The target is a DUF4440 domain-containing protein from Bacteroidota.

Target sequence: MDNKKLETLHSDLLKAWNNQDATKMASLFTDNGESIGFDGSLYKGRDEIEAEISKIFNHHQTAIYVWKVKDMRFLKPEVAILRAIVGMIPPGQKAINPAANAIQTITAVKQNDVWKVDLFQNTPAQFHGRPEMADEFTKELSALVK

Starting binder sequence: GRSLAEQIAEAMEEAIREAGEDPDPEEVAERAEEMAEALLERARELLESGDYSEGEIILRLARFVIFYAGLPPETAREFAELALEEVRR

Predicted complex (target, then binder):
């Protein structure tokens, strides 16, 4: 049950991004939760996360996440780490841009029986000198694109 | 002399065509203008912070372009360099 709740927390986070819903996305974080973006930008706290993501959605069409959860570990009954692979489909395109492929990690905590994101990190996935690994990463994600 | 926005628009159209789609020139031009403004703003923020070397700024800007504009890495690095050069003027 908690495995499914963690998976739902992650999918809700990415669906909020795909729907350009900054308020919903920020609401999934703890009050003092942090977000580290693909470019290394660090936002501290739910209010800053909401403000910065709102600016993005107000001024940009954004790429759409495609994702697959790879692992979930419970450090304690109320503290967990989820790891996923992600890719993005840019506006006006139908295929994943491999340059934006990433490994996402969330550290989640359960507060009042609700799982929230305490740390989100969207780390660029690079396979230096191993193009077949990059191709397999993209291929796995592309199988999820309709 | 083409503007940063015009150069970004050309690259976006090429990326869309290479992905097998037909770009909408008006939509791409609007996205490119917004992207150019955001990229220059981001470059100013990183430069004015005093926290980053030139190489770190270029890397962060290139990742910004990859993520938000959907452009290839070499193209994104070129735009990152152009943006930093422009804000230093």
């Amino acid at each position: 049950m908690d495995n499914k709740k963690l998976e739902t927390l992650h999918s809700d986070l990415l669906k909020a991004w795909n729907n350009q819903d900054a308020t919903k996305m920020a609401s999934l974080f703890t009050d003092n939760g942090e977000s580290i973006g693909f470019d290394g930008s660090l936002y501290k706290g739910r209010d800053e996360i909401e403000a910065e993501i709102s600016k993005i959605f107000n001024h940009h069409q954004t790429a759409i996440y495609v994702w697959k959860v790879k692992d979930m570990r419970f450090l304690k009954p109320e503290v967990a780490i989820l790891r996923a692979i992600v890719g993005m489909i840019p506006p006006g395109q139908k295929a994943i841009n491999p340059a934006a492929n990433a490994i996402q990690t969330i550290t989640a905590v359960k507060q009042n029986d609700v799982w929230k994101v305490d740390l989100f990190q969207n780390t660029p996935a690079q396979f230096h000198g191993r193009p077949e690994m990059a191709d397999e990463f993209t291929k796995e994600l592309s199988a999820l694109v309709k | 002399g083409r503007s940063l926005a015009e150069q970004i628009a050309e690259a976006m159209e090429e990326a869309i065509r290479e992905a097998g789609e037909d770009p909408d020139p008006e939509e791409v031009a609007e996205r490119a203008e917004e992207m150019a403004e955001a990229l220059l703003e981001r470059a100013r923020e990183l430069l004015e912070s005093g926290d980053y070397s030139e190489g770190e700024i270029i890397l962060r800007l290139a990742r910004f372009v990859i993520f938000y504009a959907g452009l290839p890495p070499e193209t994104a690095r070129e735009f990152a360099e152009l943006a930093l050069e422009e804000v230093r003027r």

All structures and binding outcomes described here come from computation, and none has been measured.

Put simply, R42L is predicted to make this binder stick to the target much less tightly. In the starting design, Arg42 on binder helix 2 forms a salt bridge with target Asp39 and a hydrogen bond to Ser41. Leucine can make neither, and the variant cannot be placed reliably on the target. That suggests the arginine is an anchor.

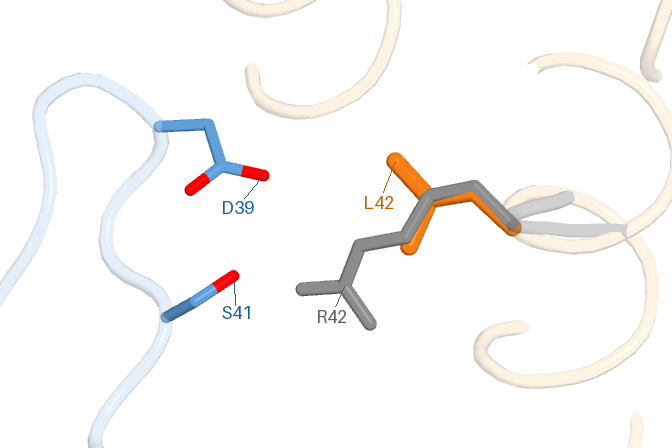
R42L overlaid on the earlier design's pose, with the old side chain gray, the new one orange and target Asp39 and Ser41 blue. Throughout, dashed lines are the polar contacts of just the one model drawn; the discussion ignores those that don't recur across predictions.

With A38L, the predicted affinity of the binder for the target rises. Ala38, also on helix 2, only grazes target His60, while leucine reaches Lys55 as well. The contacts are light, but the larger nonpolar side chain probably fills space that alanine leaves open. This variant becomes the incumbent, the best design so far and the basis for the next substitution.

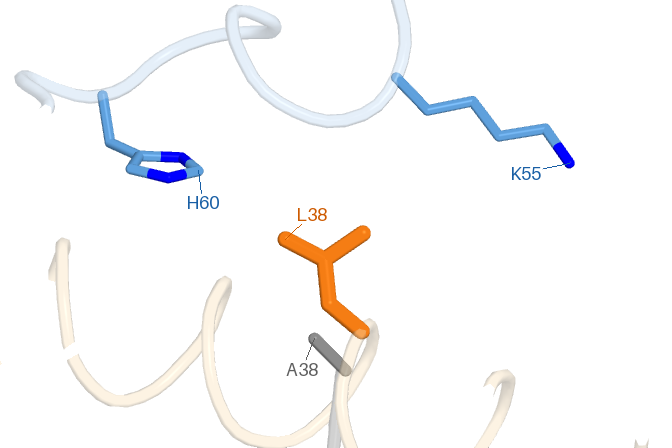
A38L with target Lys55 and His60.

Provided E30R is present, the binder's grip on the target is expected to hold about steady. Glu30 on helix 2 has no persistent partner, and arginine merely brushes target Gln61. Binder Tyr68 gains a backbone hydrogen bond to target His60 while binder Glu34 loses contact with that histidine, perhaps an even trade. The incumbent stays.

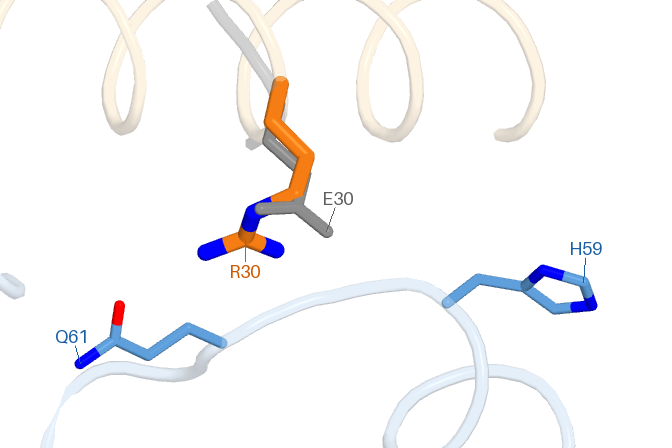
E30R with target His59 and Gln61.

Under A15S, the computed affinity hardly moves. On helix 1, serine turns alanine's glancing contact with target Gln93 into a hydrogen bond. Such a bond may do little more than replace one to water, and the substitution is not kept.

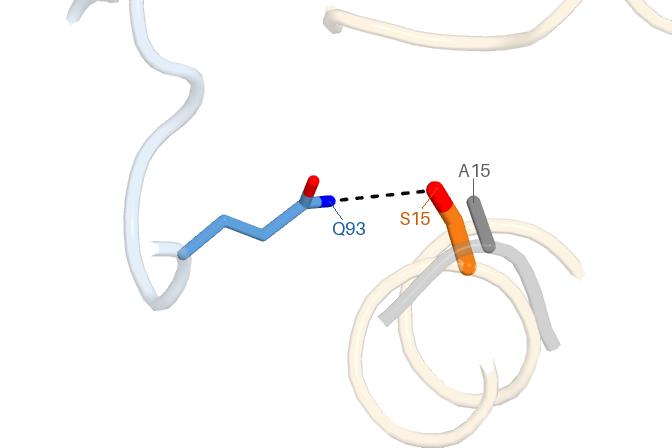
A15S with target Gln93.

Relative to the incumbent, E30S gives a roughly equivalent binder in the prediction. Serine, like glutamate, finds no lasting partner. Binder Glu27 gains a hydrogen bond to target Gln61, and binder Glu21 loses its salt bridge to target Lys94. Position 30 seems indifferent to charge and size, and glutamate remains.

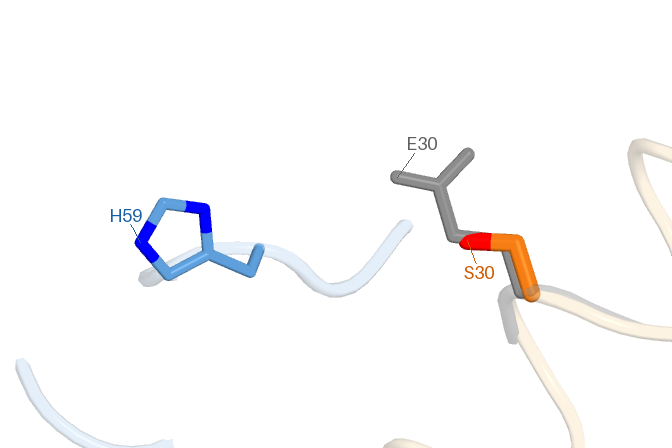
E30S with target His59.

The combination E21R/R42L/R60E/I66V greatly weakens predicted affinity, leaving no dependable binding pose. In the incumbent, the binder's loop residue Glu21 pairs with target Lys94, and Arg42 engages target Asp39, Ser41 and Tyr43. On binder helix 3, Arg60 bonds to the backbone of target Gly40, and Ile66 rests on Phe38, Ala99 and Ala100. R42L was just as damaging alone, so this discarded variant says little about the other substitutions.

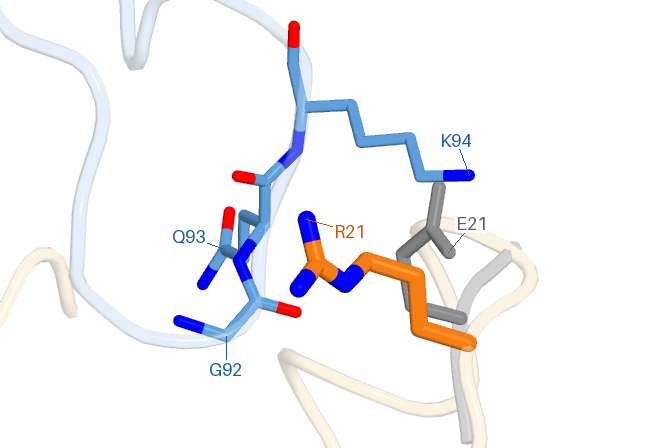
E21R overlaid on the earlier design's pose, with target Gly92, Gln93 and Lys94.

F67Y is predicted to make the binder stick less tightly. Phe67 on helix 3 sits among target Trp17, Phe38, Tyr65 and Met88. Tyrosine keeps those neighbors and adds hydrogen bonds to Tyr65 and Asn122, so the contacts alone do not explain the loss. The longer side chain may fit the pocket less comfortably. Phenylalanine stays.

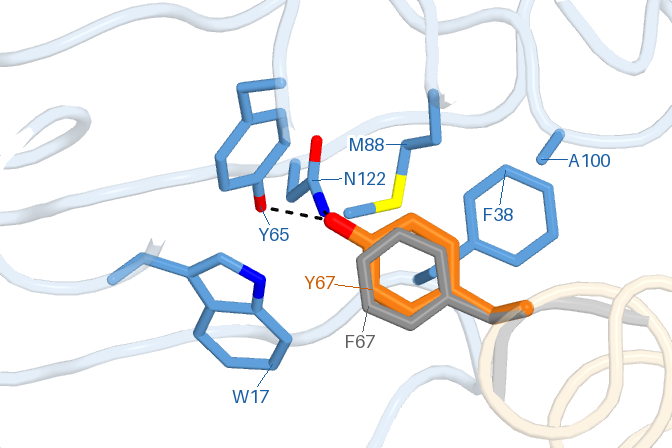
F67Y with target Trp17, Phe38, Tyr65, Met88, Ala100 and Asn122.

With R42N, the modelled affinity falls. Asparagine is polar but short and neutral, and it scarcely reaches target Asp39. The salt bridge goes, along with the hydrogen bonds to Ser41 and Tyr43, and a new contact between binder Leu38 and target His59 does not compensate. The site apparently needs arginine's reach and charge, so Arg42 is retained.

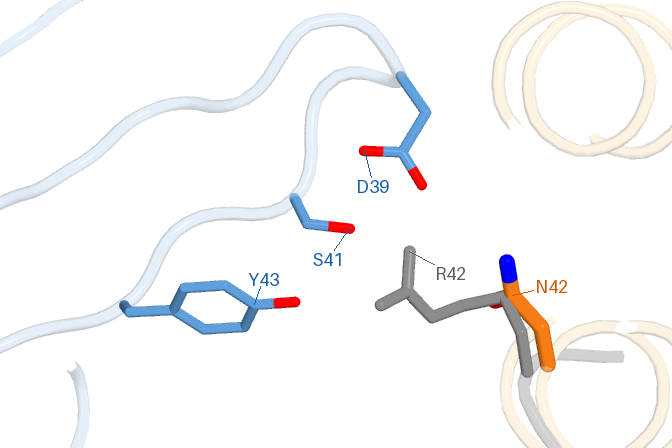
R42N with target Asp39, Ser41 and Tyr43.

With G70T in place, the binder's hold is expected to loosen drastically. Gly70, in the loop after helix 3, lies just within reach of target Pro90, Gln93 and Asn97. With threonine, no convincing pose emerges. A branched side chain may crowd this close approach or disfavor a backbone turn that glycine makes easily. The incumbent stands.

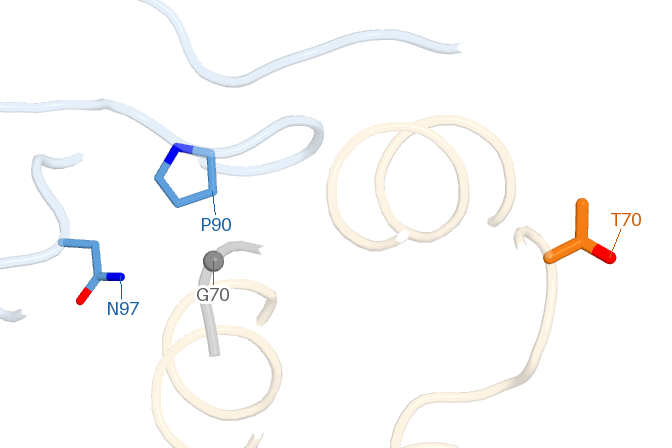
G70T overlaid on the earlier design's pose, with target Pro90 and Asn97.

Under R31N/F67H/Y68Q/A69I, the predicted affinity moves upward. On helix 2, Arg31 lay against target Pro91, whereas asparagine meets His60 and bonds to the Gln61 backbone. On helix 3, His67 keeps the contacts with target Trp17, Phe38 and Met88 and hydrogen-bonds to Tyr65 and Asn122, as tyrosine did, but with a smaller ring. Gln68 gives up tyrosine's contacts with target Trp17 and Ile56 and forms a backbone-to-backbone bond with Ala63. Ile69 reaches target Pro91, where alanine had no steady partner.

Elsewhere, binder Gly70 gains a backbone bond to target Asn97, and binder Glu45 pairs with target Lys55, though it also approaches the like-charged Glu52. No single substitution can take the credit, and all four pass into the new incumbent.

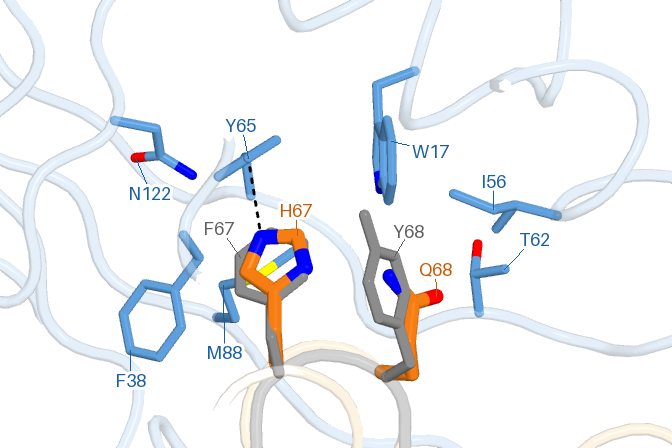
F67H and Y68Q with target Trp17, Phe38, Ile56, Thr62, Tyr65, Met88 and Asn122.

Relative to that incumbent, M35F makes a better predicted binder. Met35 on helix 2 only skims target His60, while phenylalanine settles against it, plausibly because a flat, rigid ring suits the histidine. Binder Glu27 and Asn31 also gain contacts with target Gln61. Phe35 is carried forward.

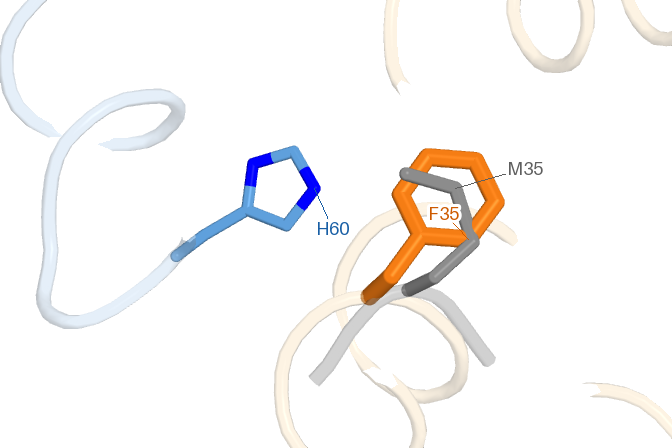
M35F with target His60.

E34G improves the computed affinity. Glu34 on helix 2 lay against target His59 and His60, and glycine keeps only a faint contact with His59. However, binder Glu37 and Leu38 now rest on His59, and binder Asn31 adds a hydrogen bond to target Gln61. Binder Glu27 loses its packing there, and Glu45 leaves both target Glu52 and Lys55. Removing the side chain may let the helix sit closer, outweighing glycine's usual cost to helix stability. This is the new incumbent.

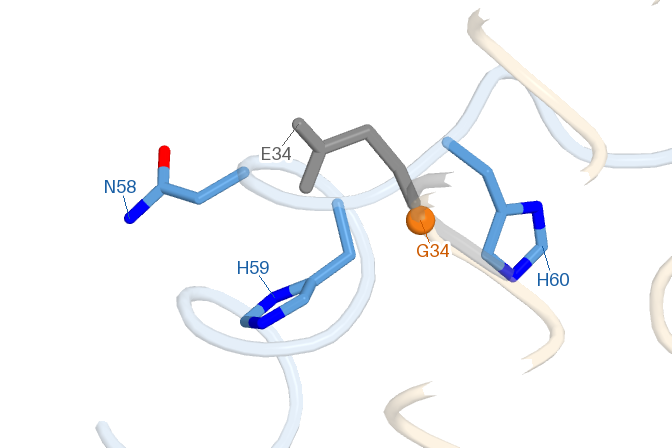
E34G with target Asn58, His59 and His60.

L38M is predicted to leave the binder sticking much as before. Methionine covers the same target residues as leucine now does: Lys55, Ile56 and His59. Either nonpolar side chain of this size seems to serve, and leucine is kept.

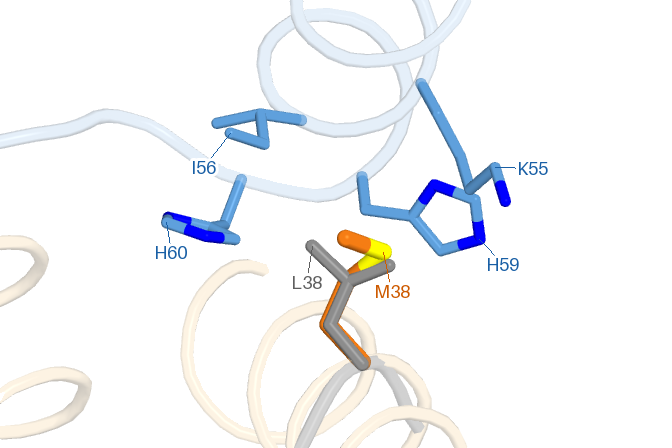
L38M with target Lys55, Ile56, His59 and His60.

With G70S, the predicted affinity drops. Serine preserves the backbone bond to target Asn97 and adds contact with Pro90 and Asn97, but binder Gln68 loses its backbone bond to target Ala63. Even a small side chain here seems to displace the neighboring backbone, in keeping with the threonine result. Glycine stays.

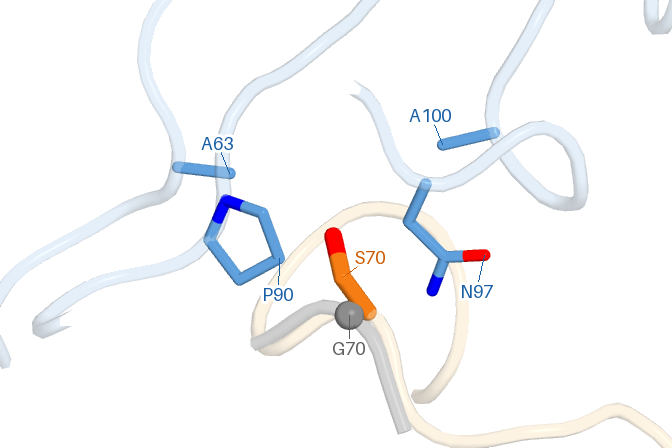
G70S with target Ala63, Pro90, Asn97 and Ala100.

Given E21R/L38N/F64I/L71I, the binder's hold is expected to loosen greatly. Arg21 puts a positive charge beside target Lys94, where glutamate made a salt bridge. Asn38 trades leucine's nonpolar contacts for hydrogen bonds to target His60 and the backbone of Lys55 and Ile56. Ile64 on helix 3 meets target Asp39 as phenylalanine did, and Ile71 in the following loop loses leucine's slight touch on Asn97.

Binder Glu37, Arg42 and His67 also lose contacts with target His59, Tyr43 and Trp17, respectively, while binder Glu45 and Ile66 gain some. Charge repulsion and lost nonpolar packing are plausible causes, but neither is isolated. The variant is dropped.

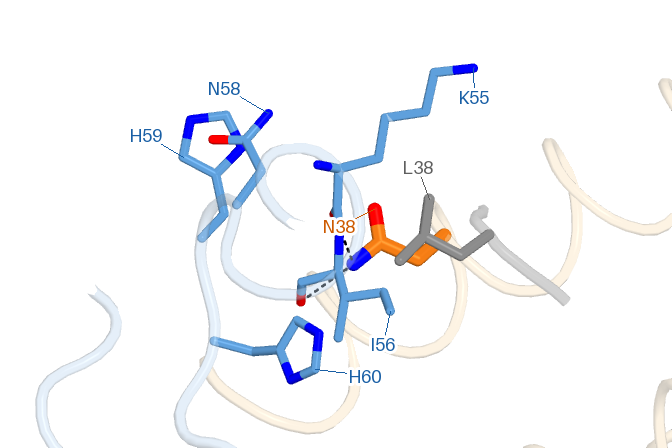
L38N with target Lys55, Ile56, Asn58, His59 and His60.

Under I16L, the modelled affinity is essentially unchanged. Both isomers lie against target Gly92 from helix 1. Binder Glu21 loses its packing against target Lys94, and binder His67 its bond to target Asn122, at no evident cost. Isoleucine remains.

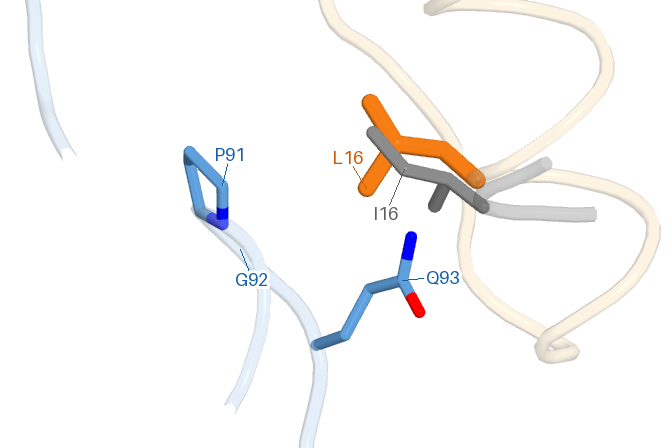
I16L with target Pro91, Gly92 and Gln93.

Compared with the incumbent, N31H/F35L/Q68F/I69V makes a far poorer predicted binder. His31 still touches target His60 and Gln61 but lacks asparagine's hydrogen bonds to Gln61. Leu35 hardly reaches His60. Phe68 keeps the backbone bond to target Ala63 and lies against Trp17, Ile56 and Thr62, but loses glutamine's hydrogen bond to His60. Val69 retains only light contact with target Pro90 and Pro91. Each substitution takes something from the grip on His60 or Gln61, which may explain the result, although the blame cannot be divided. None is kept.

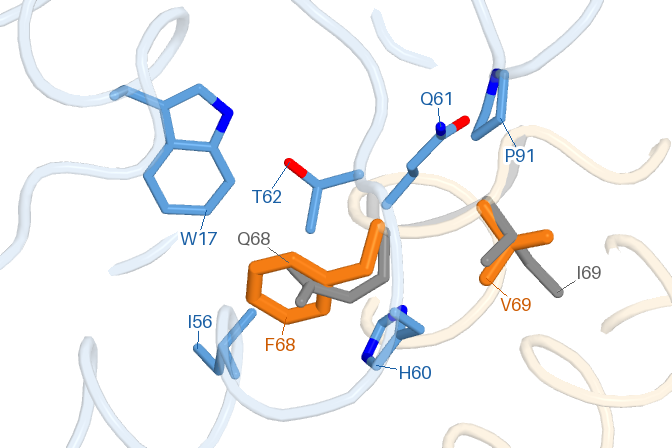
Q68F and I69V with target Trp17, Ile56, His60, Gln61, Thr62 and Pro91.

Q68Y weakens the predicted affinity. Restoring the original tyrosine recovers contact with target Trp17 and preserves the Ala63 backbone bond, but forfeits the hydrogen bond to His60. Binder Asn31 also loses a bond to target Gln61, and binder Glu37 and Leu38 lift off target His59. A regained salt bridge from binder Glu45 to target Lys55 does not make up for this. Glutamine stays, and here its own contribution shows: it probably suits His60 better than a bulky ring does.

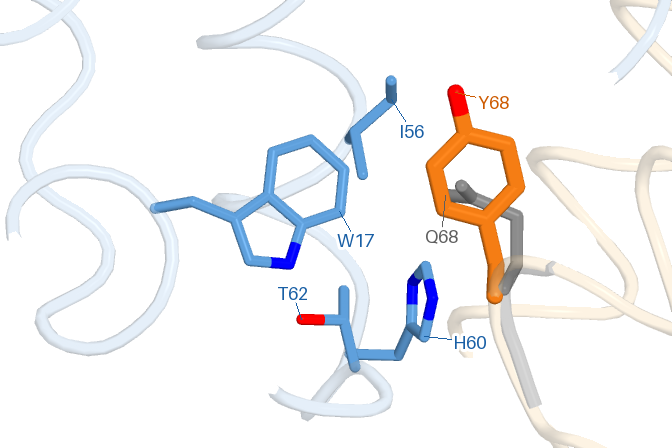
Q68Y with target Trp17, Ile56, His60 and Thr62.

Put simply, I66V is predicted to leave the binder sticking about as tightly as before. Valine covers target Ala99 and Ala100 just as isoleucine does, so the extra carbon appears dispensable. The incumbent is unchanged.

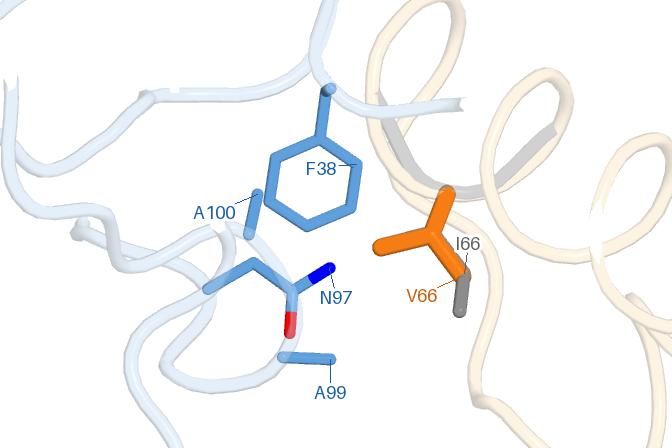
I66V with target Phe38, Asn97, Ala99 and Ala100.

The best design overall therefore carries R31N/E34G/M35F/A38L/F67H/Y68Q/A69I. It is predicted to bind far better than the starting design, with a confidently modelled interface.

Final binder sequence: GRSLAEQIAEAMEEAIREAGEDPDPEEVAENAEGFAELLLERARELLESGDYSEGEIILRLARFVIHQIGLPPETAREFAELALEEVRR

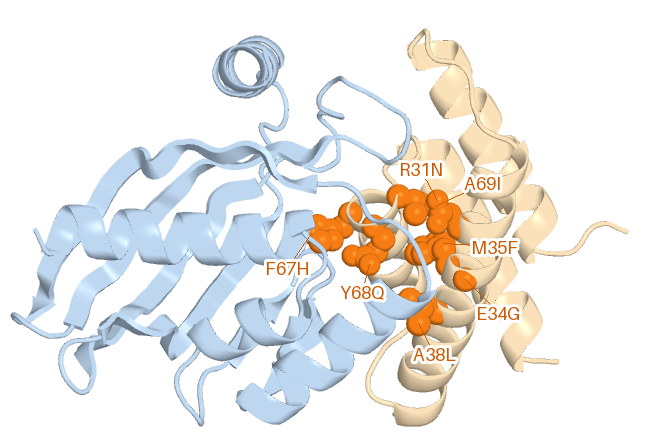
The final complex, with the target pale blue, the binder pale orange and side chains that differ from the start as orange spheres.

Against this target, the predictions favor a binder whose helices 2 and 3 carry most of the interface. They call for arginine at binder position 42, facing target Asp39, Ser41 and Tyr43, and glycine at 70, beside target Pro90 and Asn97. Along the target stretch from Lys55 to Gln61, they favor leucine or methionine at binder position 38, an aromatic ring at 35, glycine at 34 and glutamine at 68. Binder Asn31, His67 and Ile69 belong to the favored set, though their benefit is seen only in combination. Binder positions 15, 16, 30 and 66 tolerate the substitutions tried.

The predictions argue against a shorter, neutral residue at binder position 42, a side chain at 70, and tyrosine at 67 or 68. Less certainly, they discourage a polar residue at 38 or a positive charge facing target Lys94. An added hydrogen bond does not by itself improve predicted binding, and a close fit around target His59, His60 and Gln61 appears to matter more.